The starting design is a 64-residue helical minibinder set against HycI, an archaeal hydrogenase maturation peptidase.

Target: MCDQPSPIHVFLKGRVKRIGTDIESALKAWLSGVERVVIVGVGNPLRMDDHAGVEVVKALKKKLKNSRVRLFECESVPEDFIEPITDFKPTHILLVDAALLGEKPGFLKLMNPKEIEMIPISTHTLPLSILSEYLVEETGAKVALLAIQPKETGFGEGLTEELSEAVERTASMLAGVLENLLTELKRTARG

Starting binder: MLFDFLFRFIERLKPTTPRARRSLRRLRRFFRILERSPVPFSPEEYEAILNFFEALFRKYRRDQ

Binder helix 2 lines up R22, R26, R29 and R36 with the target's acidic E83, E133, E137 and E138, and helix 3 adds a salt bridge from K59 to E83. Binder F30, I33, F41, I49 and F52 cover a largely hydrophobic patch that includes the target's P78, I82, L126, P127, I130 and Y134. Every structure and binding outcome here is a computed prediction, not a measurement. All edits are to the binder, and residues numbered above 64 belong to the target.

## Design 1: E44D+E45F+F52L+A55I

All four sit in helix 3. E44 has no stable contact, E45 rests on the target's P127, A55 meets E79, and F52 lies against P78, I82, L126 and Y134. The set is expected to reduce affinity, and no reliable pose emerges. Leucine may underfill the space of the F52 ring, though any of the edits could contribute.

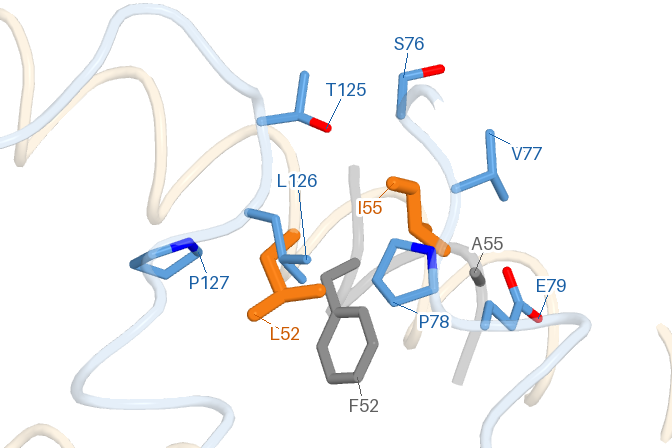
F52L and A55I near target P78, E79 and L126, with old side chains gray, new ones orange and target residues blue. Each close-up shows one of several predicted models, with close polar atoms joined by dashes; the text follows the consensus of the predictions, so the two can differ.

## Design 2: F7K

F7, in helix 1, makes no lasting target contact. Predicted affinity is essentially unchanged, so the start remains the running best. K7 also stays off the target, which probably explains the tolerance. Elsewhere, binder R26 gains a salt bridge to E83 without evident benefit.

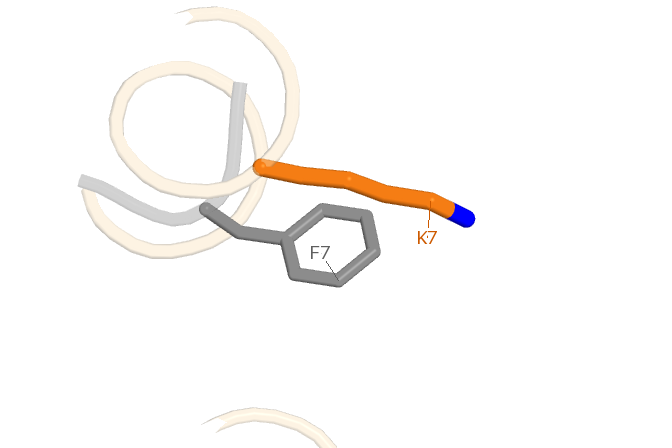
F7K, with no target residue near enough to draw.

## Design 3: L34M+F52M

L34 in helix 2 grazes the target's I130, while F52 sits in the hydrophobic patch. Two methionines here are expected to reduce affinity, and the binder cannot be placed with confidence. Methionine is hydrophobic but flexible, and may be a poor substitute for a flat ring beside P78 and Y134. The effect of L34M cannot be separated out.

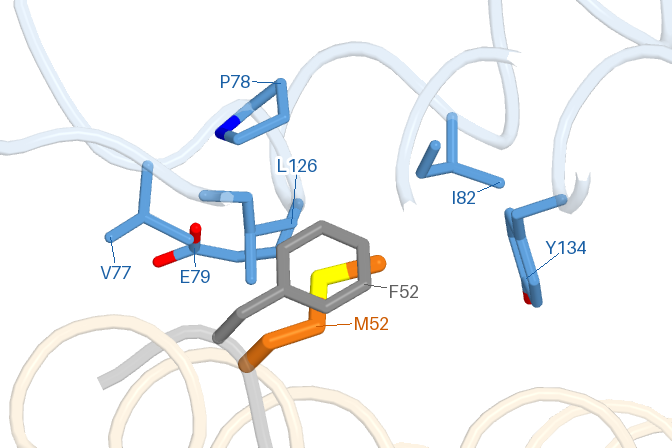
F52M among target P78, I82, L126 and Y134.

## Design 4: L2E

L2 lies at the start of helix 1, clear of the target. The edit is expected to leave affinity about where it was, and is not kept. E2 finds no partner either. Binder F52 loses its contact with I82, apparently at little cost.

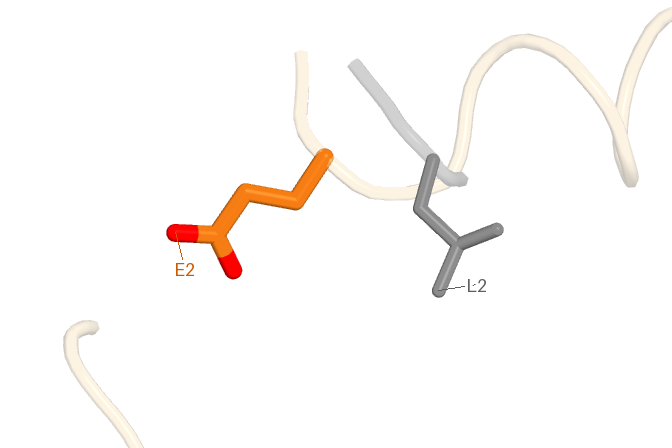
L2E, with the old binder laid onto the new pose and no target residue in range.

## Design 5: N51A

N51 in helix 3 only brushes the target's V77. No real change in affinity is expected, and the start stays the running best. Alanine keeps the same faint contact, suggesting that the asparagine's amide contributes little.

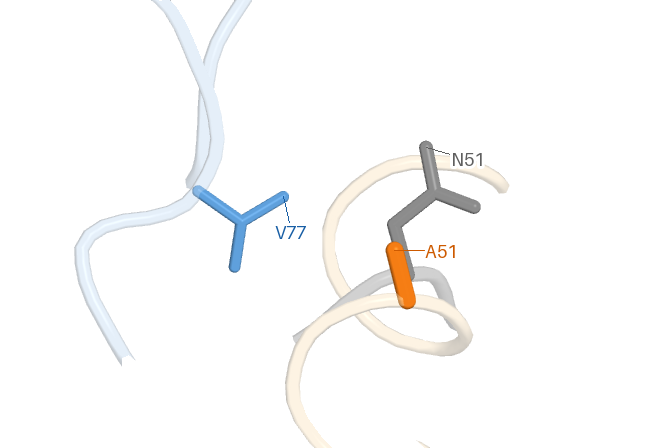
N51A beside target V77.

## Design 6: R26Y+R29Y+L56M

In helix 2, R26 hydrogen-bonds to the target's T86 and pairs with E138, while R29 lies along Y134 and forms salt bridges to E137 and E138. L56 in helix 3 skims Y134. Together the edits are expected to reduce affinity, leaving the pose uncertain. Tyrosine can hydrogen-bond but has no positive charge, so the likely cost is the lost pairing with the glutamates.

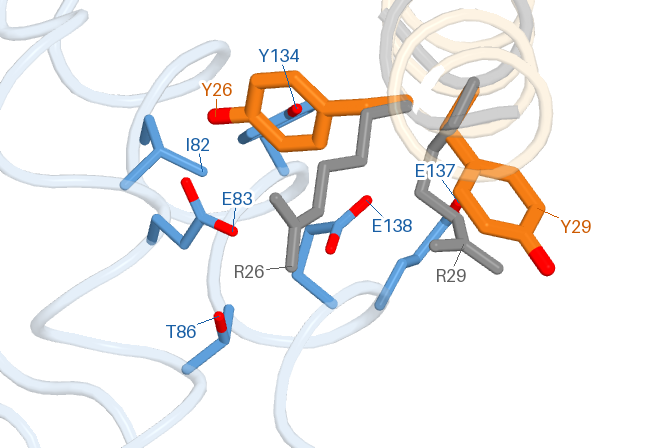
R26Y and R29Y, laid onto the earlier pose, near target T86, Y134, E137 and E138.

## Design 7: R26A+F41L

R26 ties helix 2 to the target's T86 and E138, and F41, in the following loop, covers P127 and I130. This pair is expected to reduce affinity. There is no dependable pose to inspect, but alanine cannot make arginine's polar bonds and leucine offers less surface than phenylalanine. Either loss could matter.

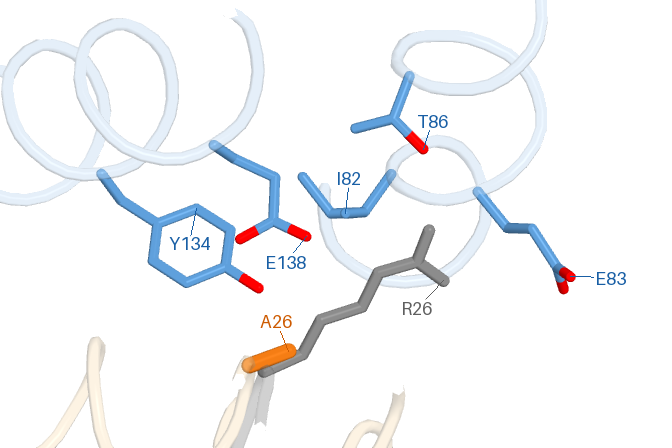
R26A facing target E83, T86 and E138.

## Design 8: R19Q+R29W+F52Y+R62K

R19 in helix 2 lightly contacts the target's E83, and R62 in helix 3 has no steady partner. R29 pairs with E137 and E138, and F52 contacts P78, I82, L126 and Y134. The combination is expected to reduce affinity, with no convincing placement. Tryptophan cannot form R29's salt bridges, and tyrosine may push a hydroxyl into nonpolar surroundings.

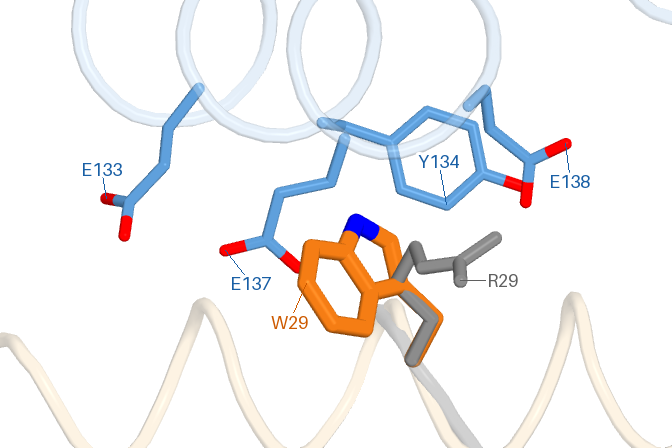
R29W, laid onto the earlier pose, near target Y134, E137 and E138.

## Design 9: I33V+V39R+A55G+R62A

I33 in helix 2 lies against the target's E133, Y134 and E137, and A55 meets E79. Neither V39, in the loop, nor R62 has a stable contact. These edits are expected to enhance affinity greatly, and this becomes the running best.

V33 now contacts I130 along with E133 and Y134, R39 just reaches P127 and S129, G55 only grazes E79, and A62 stays free. Binder R26 gains contact with E83, while R29 loses its salt bridge to E137. Smaller side chains at 33 and 55 may let the helices seat better, but no edit is tested alone.

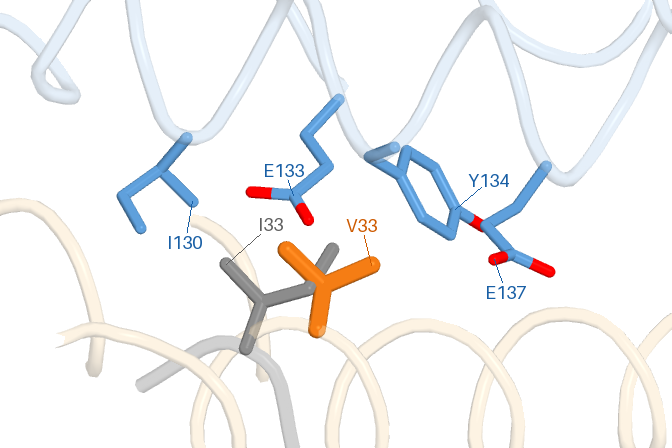
I33V against target I130, E133, Y134 and E137.

## Design 10: P38K

P38 sits in the loop between helices 2 and 3, without a regular target contact. Lysine here is expected to enhance affinity and is carried forward. K38 has no steady partner either, so contacts do not explain the gain. A freer loop, or extra positive charge near an acidic surface, might.

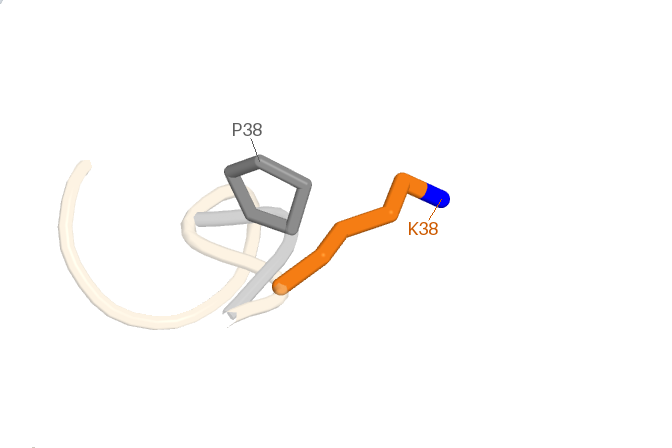
P38K, with no target residue close enough to show.

## Design 11: R26E+E44Y+N51L+G55P

In the running best, R26 contacts the target's E83, T86 and E138 and makes a backbone hydrogen bond with Y134. E44 has no stable contact, while N51 and G55 skim E79. The set is expected to reduce affinity sharply, and no trustworthy pose results. Glutamate at 26 would face like charges, and proline at 55 could distort helix 3.

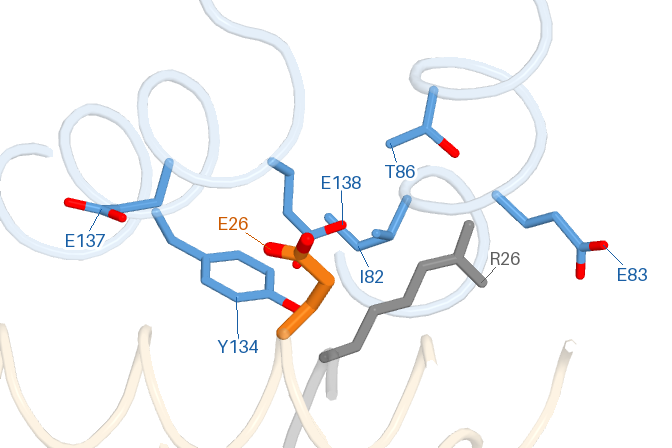
R26E, laid onto the earlier pose, near target E83, T86 and E138.

## Design 12: R22K+L27M+P40V

R22 by now only brushes the target's E83. L27 in helix 2 and P40 in the loop have no lasting contacts. The three edits are expected to enhance affinity, giving a new running best. K22 forms a salt bridge with D87, while M27 and V40 stay off the target. That ion pair is a plausible reason, though the other edits could act through the binder's own shape.

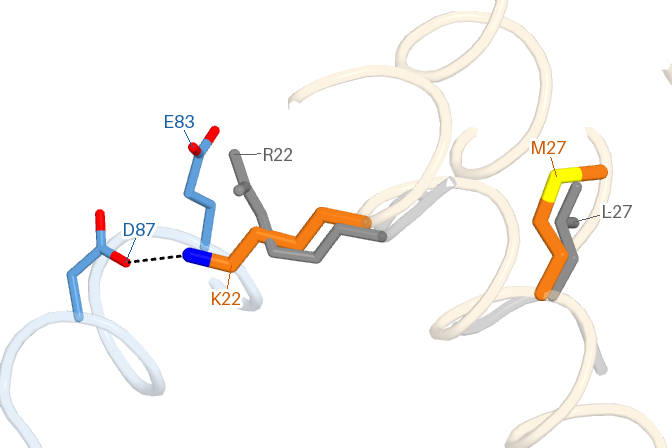
R22K and L27M, with target E83 and D87.

## Design 13: F30Y+V33F+A48L+N51K

F30 and V33 in helix 2 share the target's I130 and Y134, with V33 also meeting E133. In helix 3, A48 rests on T125 and N51 grazes E79. Enlarging all four is expected to reduce affinity severely, and the binder has no reliable placement. Crowding is the likely cause, perhaps especially from a ring at 33.

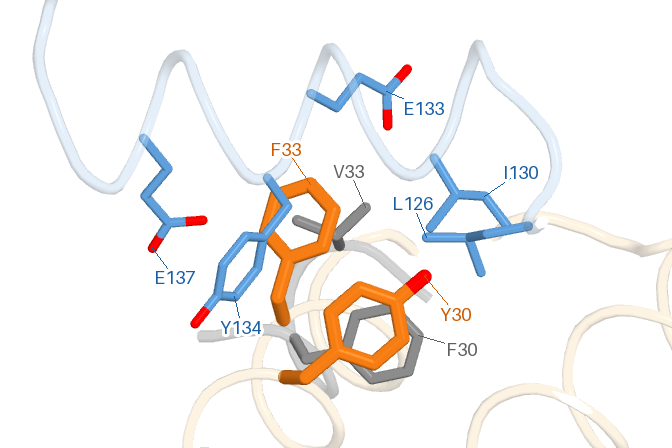
F30Y and V33F near target L126, I130, E133 and Y134.

## Design 14: F30L+R39Q

F30 spans the target's I130 and Y134, and R39 now hydrogen-bonds to S129. The two edits are expected to reduce affinity. L30 keeps Y134 but loses I130, whereas Q39 retains the bond to S129. Binder R26 gains contact with I82 and a salt bridge to E83, evidently too little to compensate. Thinner hydrophobic coverage seems the likelier cause, though the charge lost at 39 may count too.

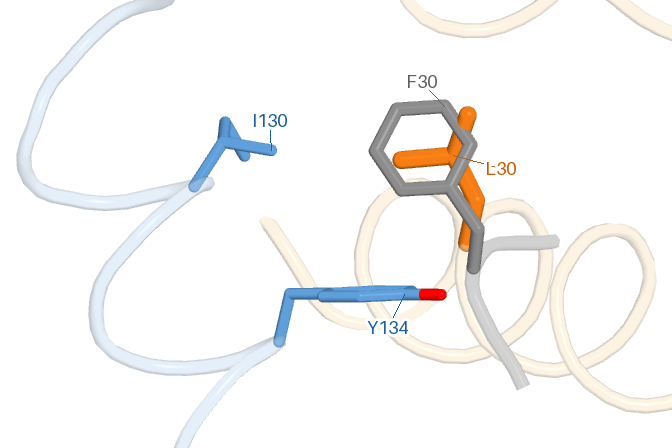
F30L beside target I130 and Y134.

## Design 15: S23Q+R25G

Both are in helix 2, where S23 has no steady contact and R25 just reaches the target's E138. This pair is expected to enhance affinity and becomes the running best. Q23 brushes E83, and G25 is out of contact. Binder R26 gains a salt bridge to E83, V33 reaches E137, and K59 trades its E83 salt bridge for contact with E79. The benefit may come from a small shift in seating, since the edited residues themselves touch so little.

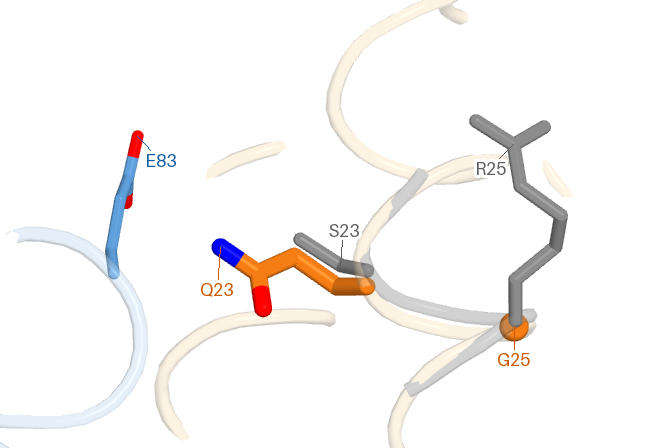
S23Q and R25G, with target E83.

## Design 16: R26H+L34I+E44T+G55D

R26 bridges the target's E83 and E138 and hydrogen-bonds to T86 and Y134. L34 now rests on I130 and E44 on T123, while G55 skims E79. These edits are expected to reduce affinity substantially.

H26 contacts I82 and E83 and hydrogen-bonds to Y134 and E138, but the salt bridges and the T86 bond are gone. I34 keeps I130, T44 loses T123, and D55 presses against E79. Binder F30, I49 and K59 lose contact with I130, P127 and E79, respectively. A shorter, mostly neutral histidine and an acid facing an acid probably both hurt.

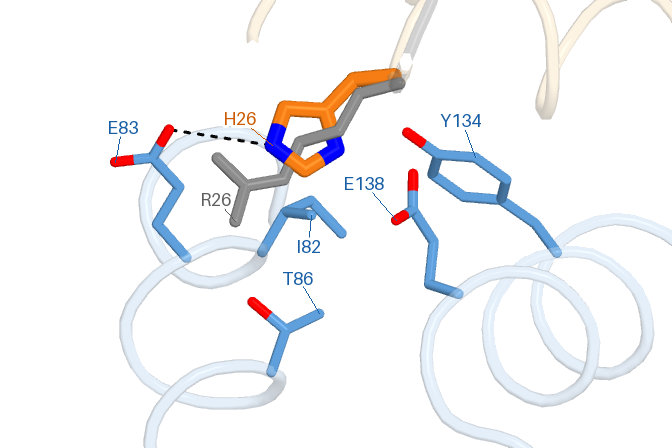
R26H among target I82, E83, T86, Y134 and E138.

## What the target wants

The overall best is design 15, carrying R22K+S23Q+R25G+L27M+I33V+P38K+V39R+P40V+A55G+R62A. It is expected to enhance affinity greatly over the start, and its predicted interface is confident.

Final binder: MLFDFLFRFIERLKPTTPRARKQLGRMRRFFRVLERSKRVFSPEEYEAILNFFEGLFRKYRADQ

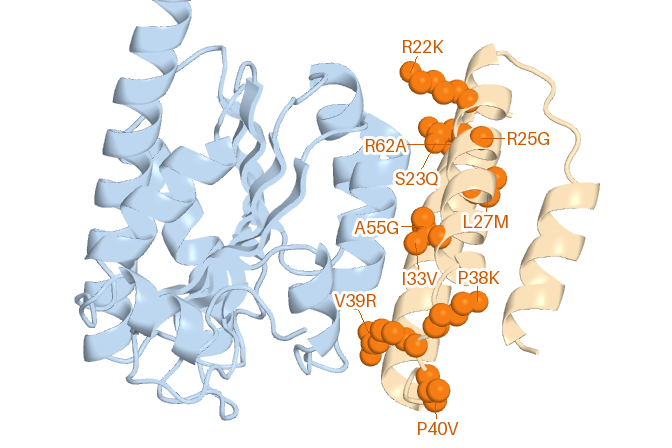
The final complex, target pale blue and binder pale orange, with side chains that differ from the start as orange spheres.

The predictions favor long, positively charged side chains facing the target's acidic residues. Binder R26 is central, linking E83, T86, Y134 and E138, and every design that replaces it has lower predicted affinity, always alongside other edits. In the final model, R19 pairs with E83, R29 with E138, R32 and R36 with E137, and K59 with D80.

For the hydrophobic patch, they favor phenylalanine at binder positions 30, 41 and 52, supported by L34 against the target's I130 and I49 against L126 and P127. Modest side chains appear to suit the close approaches, with valine at 33 and glycine at 55. The loop benefits from lysine at 38 and can reach the target's S129 from 39, while the edits at 2, 7 and 51 tested alone make little difference.

The predictions argue against removing the charge at 26 or 29, replacing the interface phenylalanines, adding bulk at 33 or 55, and placing acids opposite the target's glutamates. These warnings come from combined edits, so each is an inference about the individual position.